The target was a UBA domain-containing protein from Actinomycetota.

Target sequence: MTTRTPIAPSRAERERDGVTSWRVERLLAAGYDAEAALVLALDRDVDLHRAISLLERGCPPDTALQILF

Starting minibinder sequence: SLTAREVLRLIYRIVRILKLLENPMKSAERYINLVYAAQDKLIGLIREAEDFTEEEREEAERYVRERSREFIEEGRRRERRERRRRRRRRRQ

In silico complex, binder last:
Amino acid sequence: MTTRTPIAPSRAERERDGVTSWRVERLLAAGYDAEAALVLALDRDVDLHRAISLLERGCPPDTALQILF
Amino acid sequence: SLTAREVLRLIYRIVRILKLLENPMKSAERYINLVYAAQDKLIGLIREAEDFTEEEREEAERYVRERSREFIEEGRRRERRERRRRRRRRRQ
């Protein structure tokens, strides 16, 4: 990288990224594809339980994404 | 669209997340698919950002592709080990 070198992540950043990685795993297990799971996991306003519940109830993943805005 | 600074921050964050997922994910195939999806998303963001210089854009794309290749190769090594273990147990 020719831009400014990233600083090693703080303790808070490491914890945040650990939670995000766990959210990715849960969303993949629920049936979201890889791109959807990543986008949903990164968005802190998305409630994980709600996202999973939509697919468990039979909501199509594309429709679930529209609802979770 | 995101600024170049915002895209770089996201690149580093996603690379950290992919590293964290390397071992605990149950399926090497799912991990590899996740890496490809992350690569595609990041390349798109790099290309859309307005305030990268051409040199910065090329370097960012190279970094993303190189890190993705490393993650994919590790996932494939893991997949080969898992297949060998299953074959030996079935023969025994």
């Amino acid at each position: 990288m020719t831009t400014r070198t990233p600083i090693a992540p703080s303790r808070a950043e490491r914890e945040r990224d650990g939670v995000t990685s766990w959210r990715v795993e849960r969303l993949l297990a629920a049936g979201y594809d890889a791109e959807a799971a990543l986008v949903l996991a990164l968005d802190r306003d998305v409630d994980l339980h709600r996202a999973i519940s939509l697919l468990e109830r039979g909501c199509p993943p594309d429709t679930a994404l529209q609802i979770l805005f | 669209s995101l600024t170049a600074r915002e895209v770089l921050r996201l690149i580093y964050r996603i690379v950290r997340i992919l590293k964290l997922l390397e071992n605990p994910m149950k399926s090497a195939e799912r991990y590899i698919n996740l890496v490809y999806a992350a690569q595609d998303k990041l390349i798109g963001l790099i290309r859309e950002a307005e305030d990268f210089t051409e040199e910065e854009r090329e370097e960012a794309e190279r970094y993303v592709r190189e890190r993705s290749r490393e993650f994919i190769e590790e996932g494939r090594r893991r997949e080969r080990r898992e297949r060998r273990r299953r074959r030996r147990r079935r023969r025994q």

Every structure and outcome described here was predicted by computation rather than measured.

The first mutant, R5→D + Y12→F + I17→T, appeared to impair predicted binding severely. On the binder's first helix, D5 gained a salt bridge to target R4, but F12 lost the tyrosine's contact with target M1, and T17 kept target T20 and S21 while losing D17. The new charge pair probably could not repay the lost packing, and the starting design remained the running best.

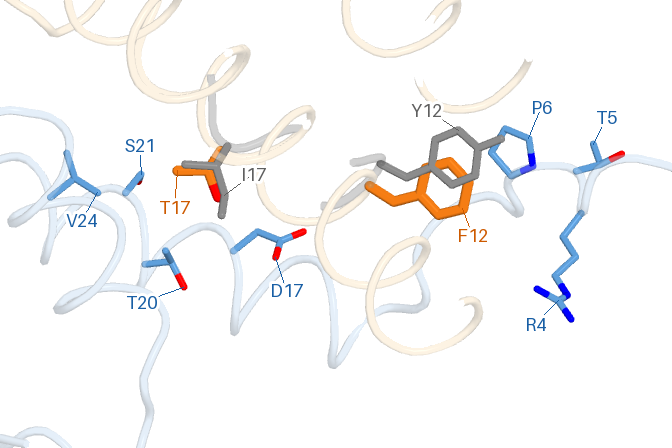
Binder mutations I17→T and Y12→F, with old side chains in gray, new ones in orange, and target residues including P6, D17, T20 and S21 in blue. Here and below, any dashes link polar atoms that lie close in one sampled model; a bond that most other predictions lack is treated as absent in the text.

With L20→D + M25→V + E56→V, predicted binding deteriorated sharply relative to the running best. Binder L20 had rested against target D17, and binder M25 against target E25, but the mutant could not be placed reliably. An aspartate facing another aspartate may have replaced packing with repulsion. The mutations were dropped.

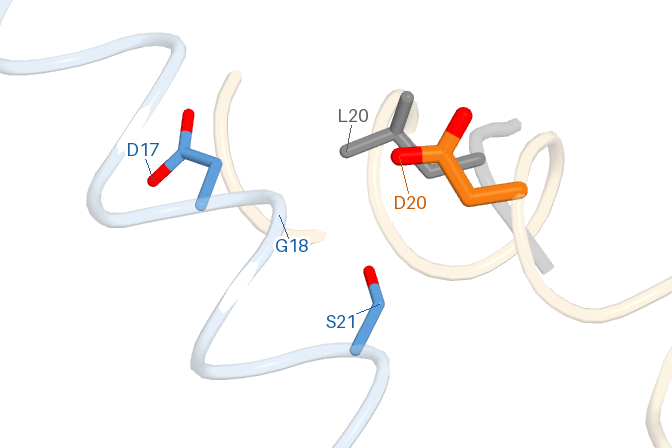
Binder L20→D beside target D17, G18 and S21.

The E59→S + A60→K mutant showed greatly reduced predicted binding and was set aside. On the binder's third helix, E59 had lain against target M1 and T2 and hydrogen-bonded to T2, while A60 had grazed M1. No dependable arrangement emerged, perhaps because serine was too short for those bonds or lysine crowded the target's N-terminus.

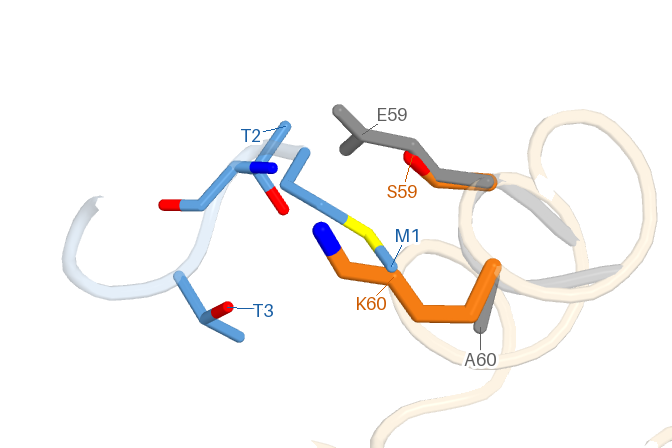
Binder E59→S + A60→K, overlaid on the earlier design's pose, near target M1, T2 and T3.

When introduced into the binder's second helix, L34→M + A37→M impaired predicted binding, so neither was kept. Both methionines retained the old contacts and reached further, M34 to target L28 and A34, and M37 to target L38. However, binder E59 lost its contact with target M1 and its hydrogen bond to the T2 backbone. Added bulk in one place may have loosened the fit in another.

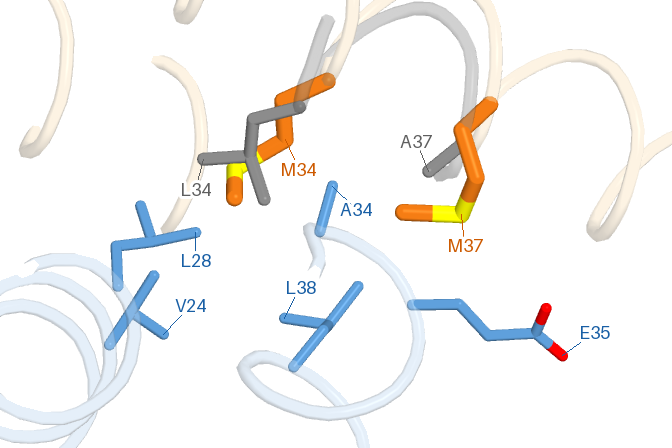
Binder L34→M + A37→M with target V24, L28, A34, E35 and L38.

Due to R16→K + P24→G + A60→I, the modelled interaction was badly undermined, and the running best stood. Binder R16 had touched target P9 and formed a salt bridge with target D17, whereas the mutant's position was uncertain. Lysine preserves charge but lacks arginine's broad hydrogen-bonding head, which may have mattered, although the flexible glycine or bulkier isoleucine could also have contributed.

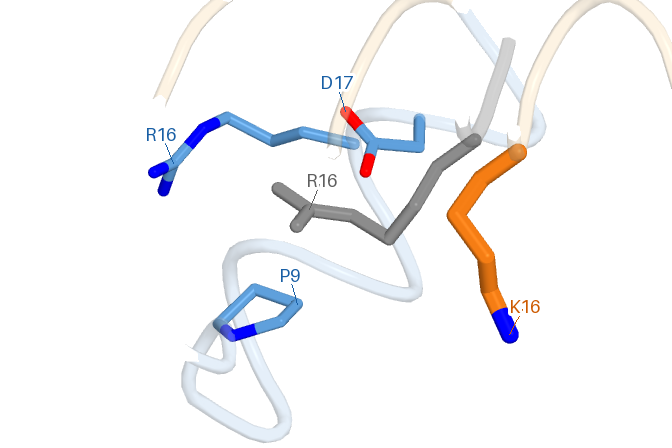
Binder R16→K near target P9, R16 and D17.

M25→Q + R30→K + A38→L appeared to weaken predicted binding greatly and was discarded. The binder's new L38 met target L38, but Q25 gave up the loop's contact with target E25, and K30 had no steady partner. Binder I14, L34 and A37 also lost target L42, V24 and A34, respectively, suggesting that the new hydrophobic contact came at the expense of existing ones.

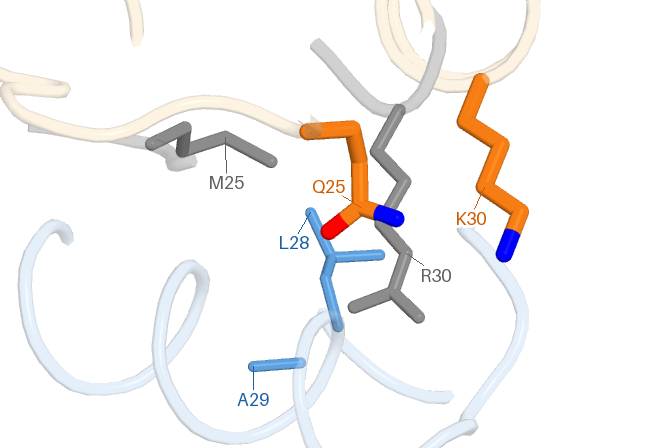
Binder M25→Q and R30→K near target L28 and A29, with the old binder overlaid on the new pose.

For I17→L + N33→T + E56→A, predicted binding fell far below the running best, which was retained. The binder sat differently, with L17 against target E35 and V39 instead of D17, T20 and S21. Binder N33 and E56 had made only glancing contacts, so a plausible reading was that the original site suited isoleucine's particular shape, which branches closer to the backbone than leucine's.

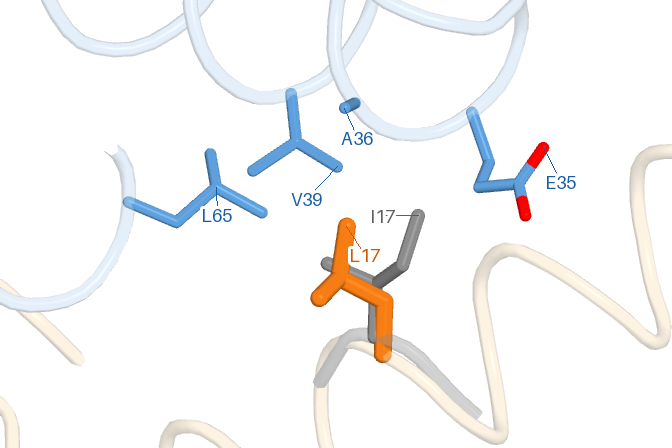
Binder I17→L with target E35, A36, V39 and L65, the old binder overlaid on the new pose.

The L8→F + L10→V + R13→K mutant showed reduced predicted binding and was not adopted. Binder K13 preserved the salt bridge to target D17 and the contact with L42, but lacked arginine's hydrogen bond to target T20. Binder F8 lay against target R4 instead of M1. Positive charge seemed to do only part of arginine's job, though the accompanying mutations blurred that inference.

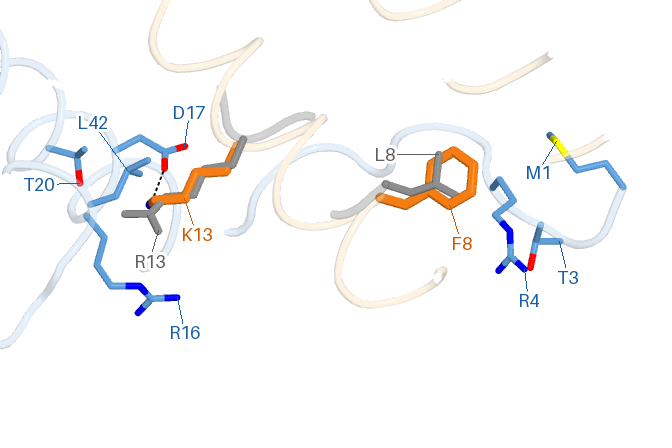
Binder R13→K and L8→F among target M1, R4, D17, T20 and L42.

Once introduced, R5→I + E59→V + A60→L severely impaired predicted binding and went no further. The complex had no trustworthy geometry. A valine side chain cannot supply the hydrogen bonds that binder E59 had made to target T2, but position 60 had again grown larger at the same time, so lost bonds and crowding could not be told apart.

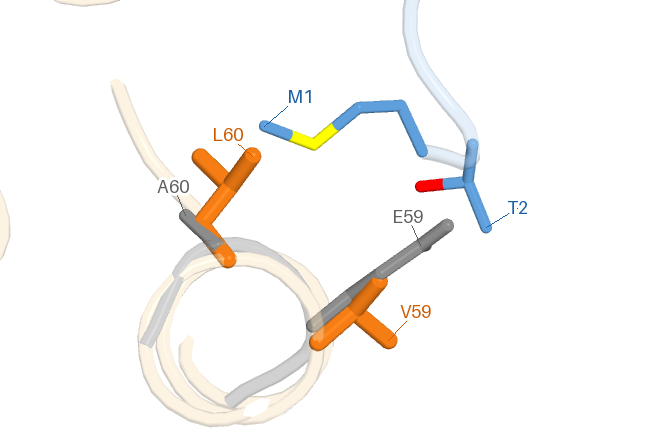
Binder E59→V and A60→L, superimposed on the earlier design's pose, beside target M1 and T2.

Owing to R13→L + I14→M + R16→M, the computed interaction was greatly weakened, leaving the running best unchanged. Both binder arginines had formed salt bridges with target D17, and binder I14 had touched target L42. The mutant found no clear docking position. Although both arginines had been close to the positive target R16, any relief from repulsion was apparently outweighed by what was lost.

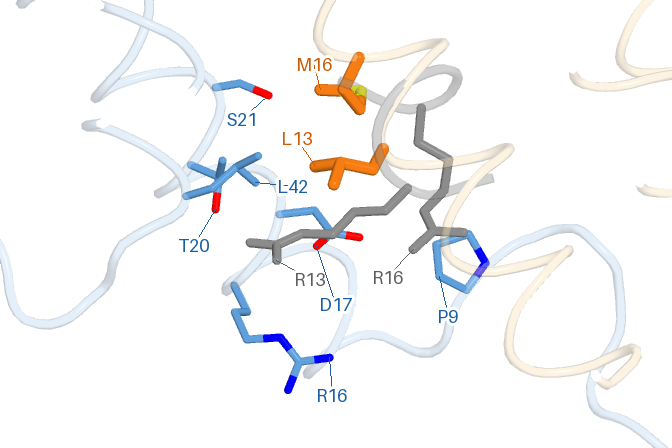
Binder R13→L and R16→M with target P9, R16, D17, T20 and L42.

Y12→R + I17→A + A37→N appeared to damage predicted binding heavily and was rejected. The new contacts could not be established. Previously, binder Y12 had covered target M1 and P6, I17 had met target D17, T20 and S21, and A37 had met target A34 and E35. Shrinking one side chain and making the others more polar probably removed useful packing on both helices.

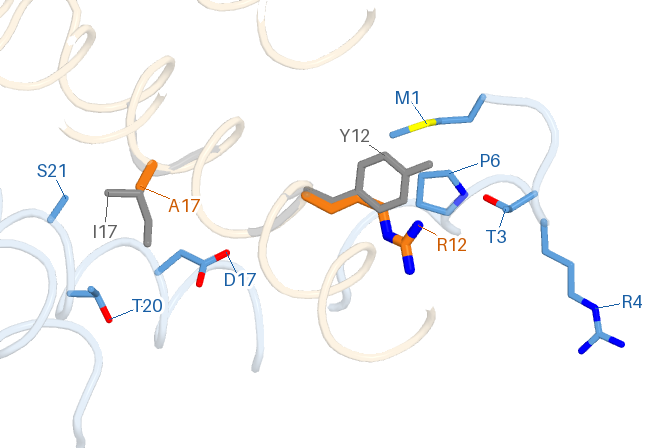
Binder I17→A and Y12→R, placed on the earlier design's pose, near target M1, P6, D17, T20 and S21.

With R13→Q + R30→K + A38→L, predicted binding deteriorated greatly against the running best, and nothing was carried forward. The binder's placement was unresolved. Glutamine can hydrogen-bond but cannot replace a salt bridge to target D17. Still, the other two mutations had already appeared together in a poorly performing mutant, so the loss could not be assigned to position 13 alone.

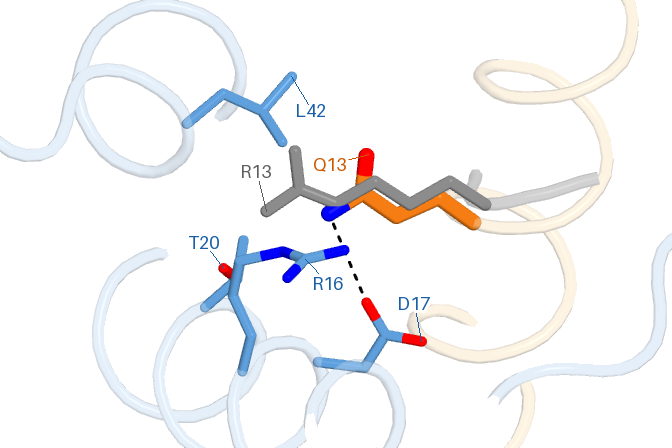
Binder R13→Q beside target R16, D17, T20 and L42.

The L8→W + R13→L + P24→Y mutant showed much weaker predicted binding and was also dropped. It yielded no reliable complex. Leucine could reproduce neither of binder R13's polar links, to target D17 and T20, and the large aromatic rings may have fitted poorly near target M1 and E25.

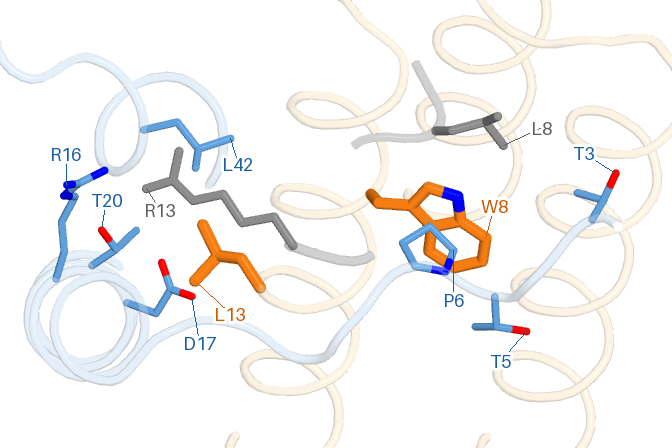
Binder R13→L and L8→W with target T3, P6, D17, T20 and L42.

When placed in this binder, R5→S + R13→I + E56→Q strongly impaired predicted binding, so the running best held. The docking was again uncertain. Binder R5 and E56 had only brushed the target's N-terminal loop, which made removal of the well-connected R13 the likeliest cause.

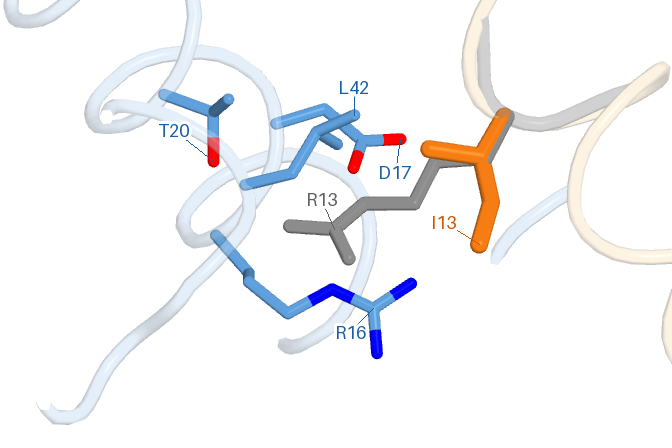
Binder R13→I, overlaid on the earlier design's pose, near target R16, D17, T20 and L42.

Due to Y12→F + R16→I, the predicted interaction was severely undermined, and the pair was discarded. The mutant lacked a well-defined position even with binder R13 intact. This hinted that target D17 needed its salt bridge from binder R16 as well, although Y12→F had now featured in two large losses and could have shared responsibility.

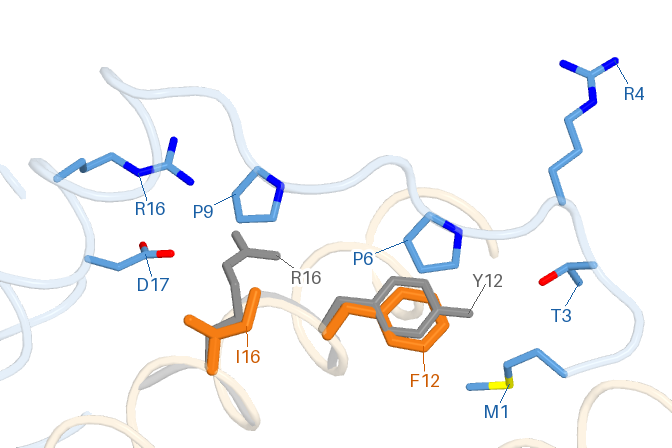
Binder R16→I and Y12→F, set on the earlier design's pose, with target M1, P6, P9, R16 and D17.

L8→I + A37→V appeared to improve predicted binding, and this mutant became the running best. Binder V37 kept alanine's contacts with target A34 and E35, while I8 only skimmed target M1 and T2. Elsewhere, binder Y12 gained a hydrogen bond to the target T2 backbone, E59 gained one to target T3, and L20 reached target S21. In exchange, binder L21 and M25 lost target E25, and E59 lost target M1. Valine may have offered a modest nonpolar filling where methionine was too long and asparagine too polar, but neither mutation was tested alone.

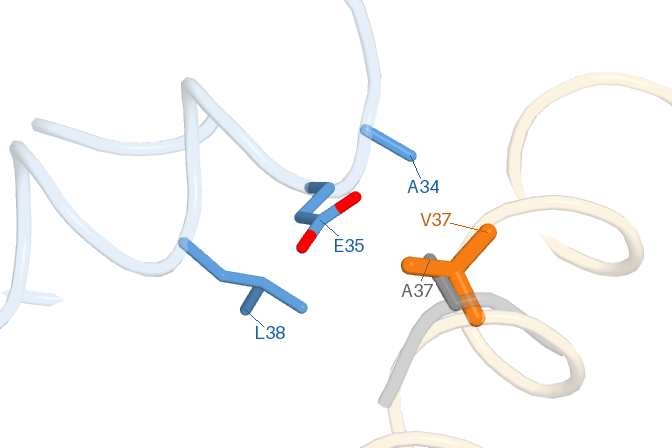
Binder A37→V against target A34, E35 and L38.

For I11→V + R13→S + E79→L, predicted binding dropped steeply relative to the new running best, and these mutations were not kept. No credible arrangement was found. Binder I11 and E79 had lacked stable target contacts, pointing again to the loss of R13's bonds with target D17 and T20, though effects on the binder's own fold remained possible.

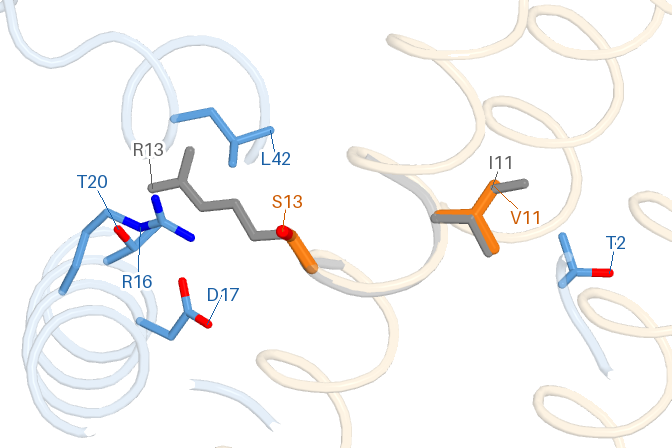
Binder R13→S and I11→V, superimposed on the earlier design's pose, near target T2, R16, D17, T20 and L42.

The P24→S + K41→R + Q92→N mutant showed improved predicted binding and became the running best. At the end of the binder's first helix, S24 hydrogen-bonded to target E25, which proline had only grazed. On the second helix, R41 retained lysine's salt bridge to target E35 and added contact with target V39, while binder N92 had no steady partner. Binder L21 and M25 regained target E25 and E59 regained target M1, although M25 lost target L28 and L34 lost target L38. The serine hydroxyl and arginine's longer reach were both plausible contributors, but their shares could not be separated.

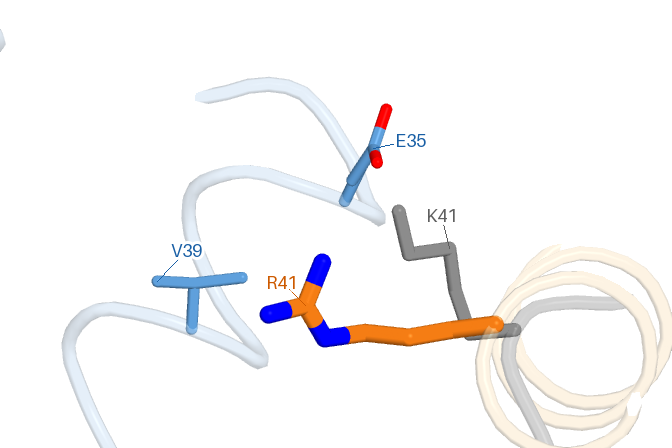
Binder K41→R beside target E35 and V39.

That mutant was the best design overall. It carried L8→I + P24→S + A37→V + K41→R + Q92→N, had a confidently modelled interface, and was predicted to bind far better than the starting design.

Final sequence: SLTAREVIRLIYRIVRILKLLENSMKSAERYINLVYVAQDRLIGLIREAEDFTEEEREEAERYVRERSREFIEEGRRRERRERRRRRRRRRN

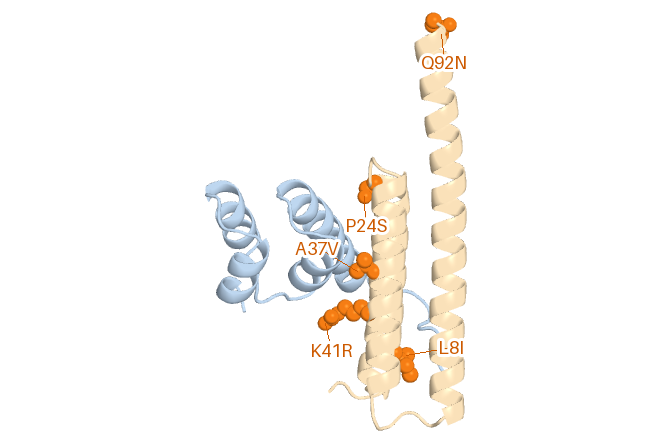
The whole final complex, with the target in pale blue, the binder in pale orange, and side chains that differ from the start as orange spheres.

The predictions favored a binder whose first helix presented arginines at positions 13 and 16 to target D17, with R13 also hydrogen-bonding to target T20. Around them, they favored aromatic or aliphatic packing: binder Y12 on target P6, I14 on target L42, and I17, L20 and L21 along the target helix from D17 to E25. A small hydrogen-bond donor at binder position 24, with M25 beside it, suited target E25. On the second helix, the favored combination placed R30 at target L28, L34 and a compact nonpolar V37 at target A34, and R41 at target E35 and V39. On the third, a glutamate at 59 held the target's N-terminus.

Because mutations always came in groups, these preferences remained inferences. The predictions disfavored mutants that replaced binder R13 or R16, even with lysine, altered Y12 or I17, put an acid at position 20 opposite target D17, or exchanged E59 while enlarging A60. They also disfavored those with methionines at binder positions 34 and 37 or leucine at 38, where any added packing came with contacts lost elsewhere.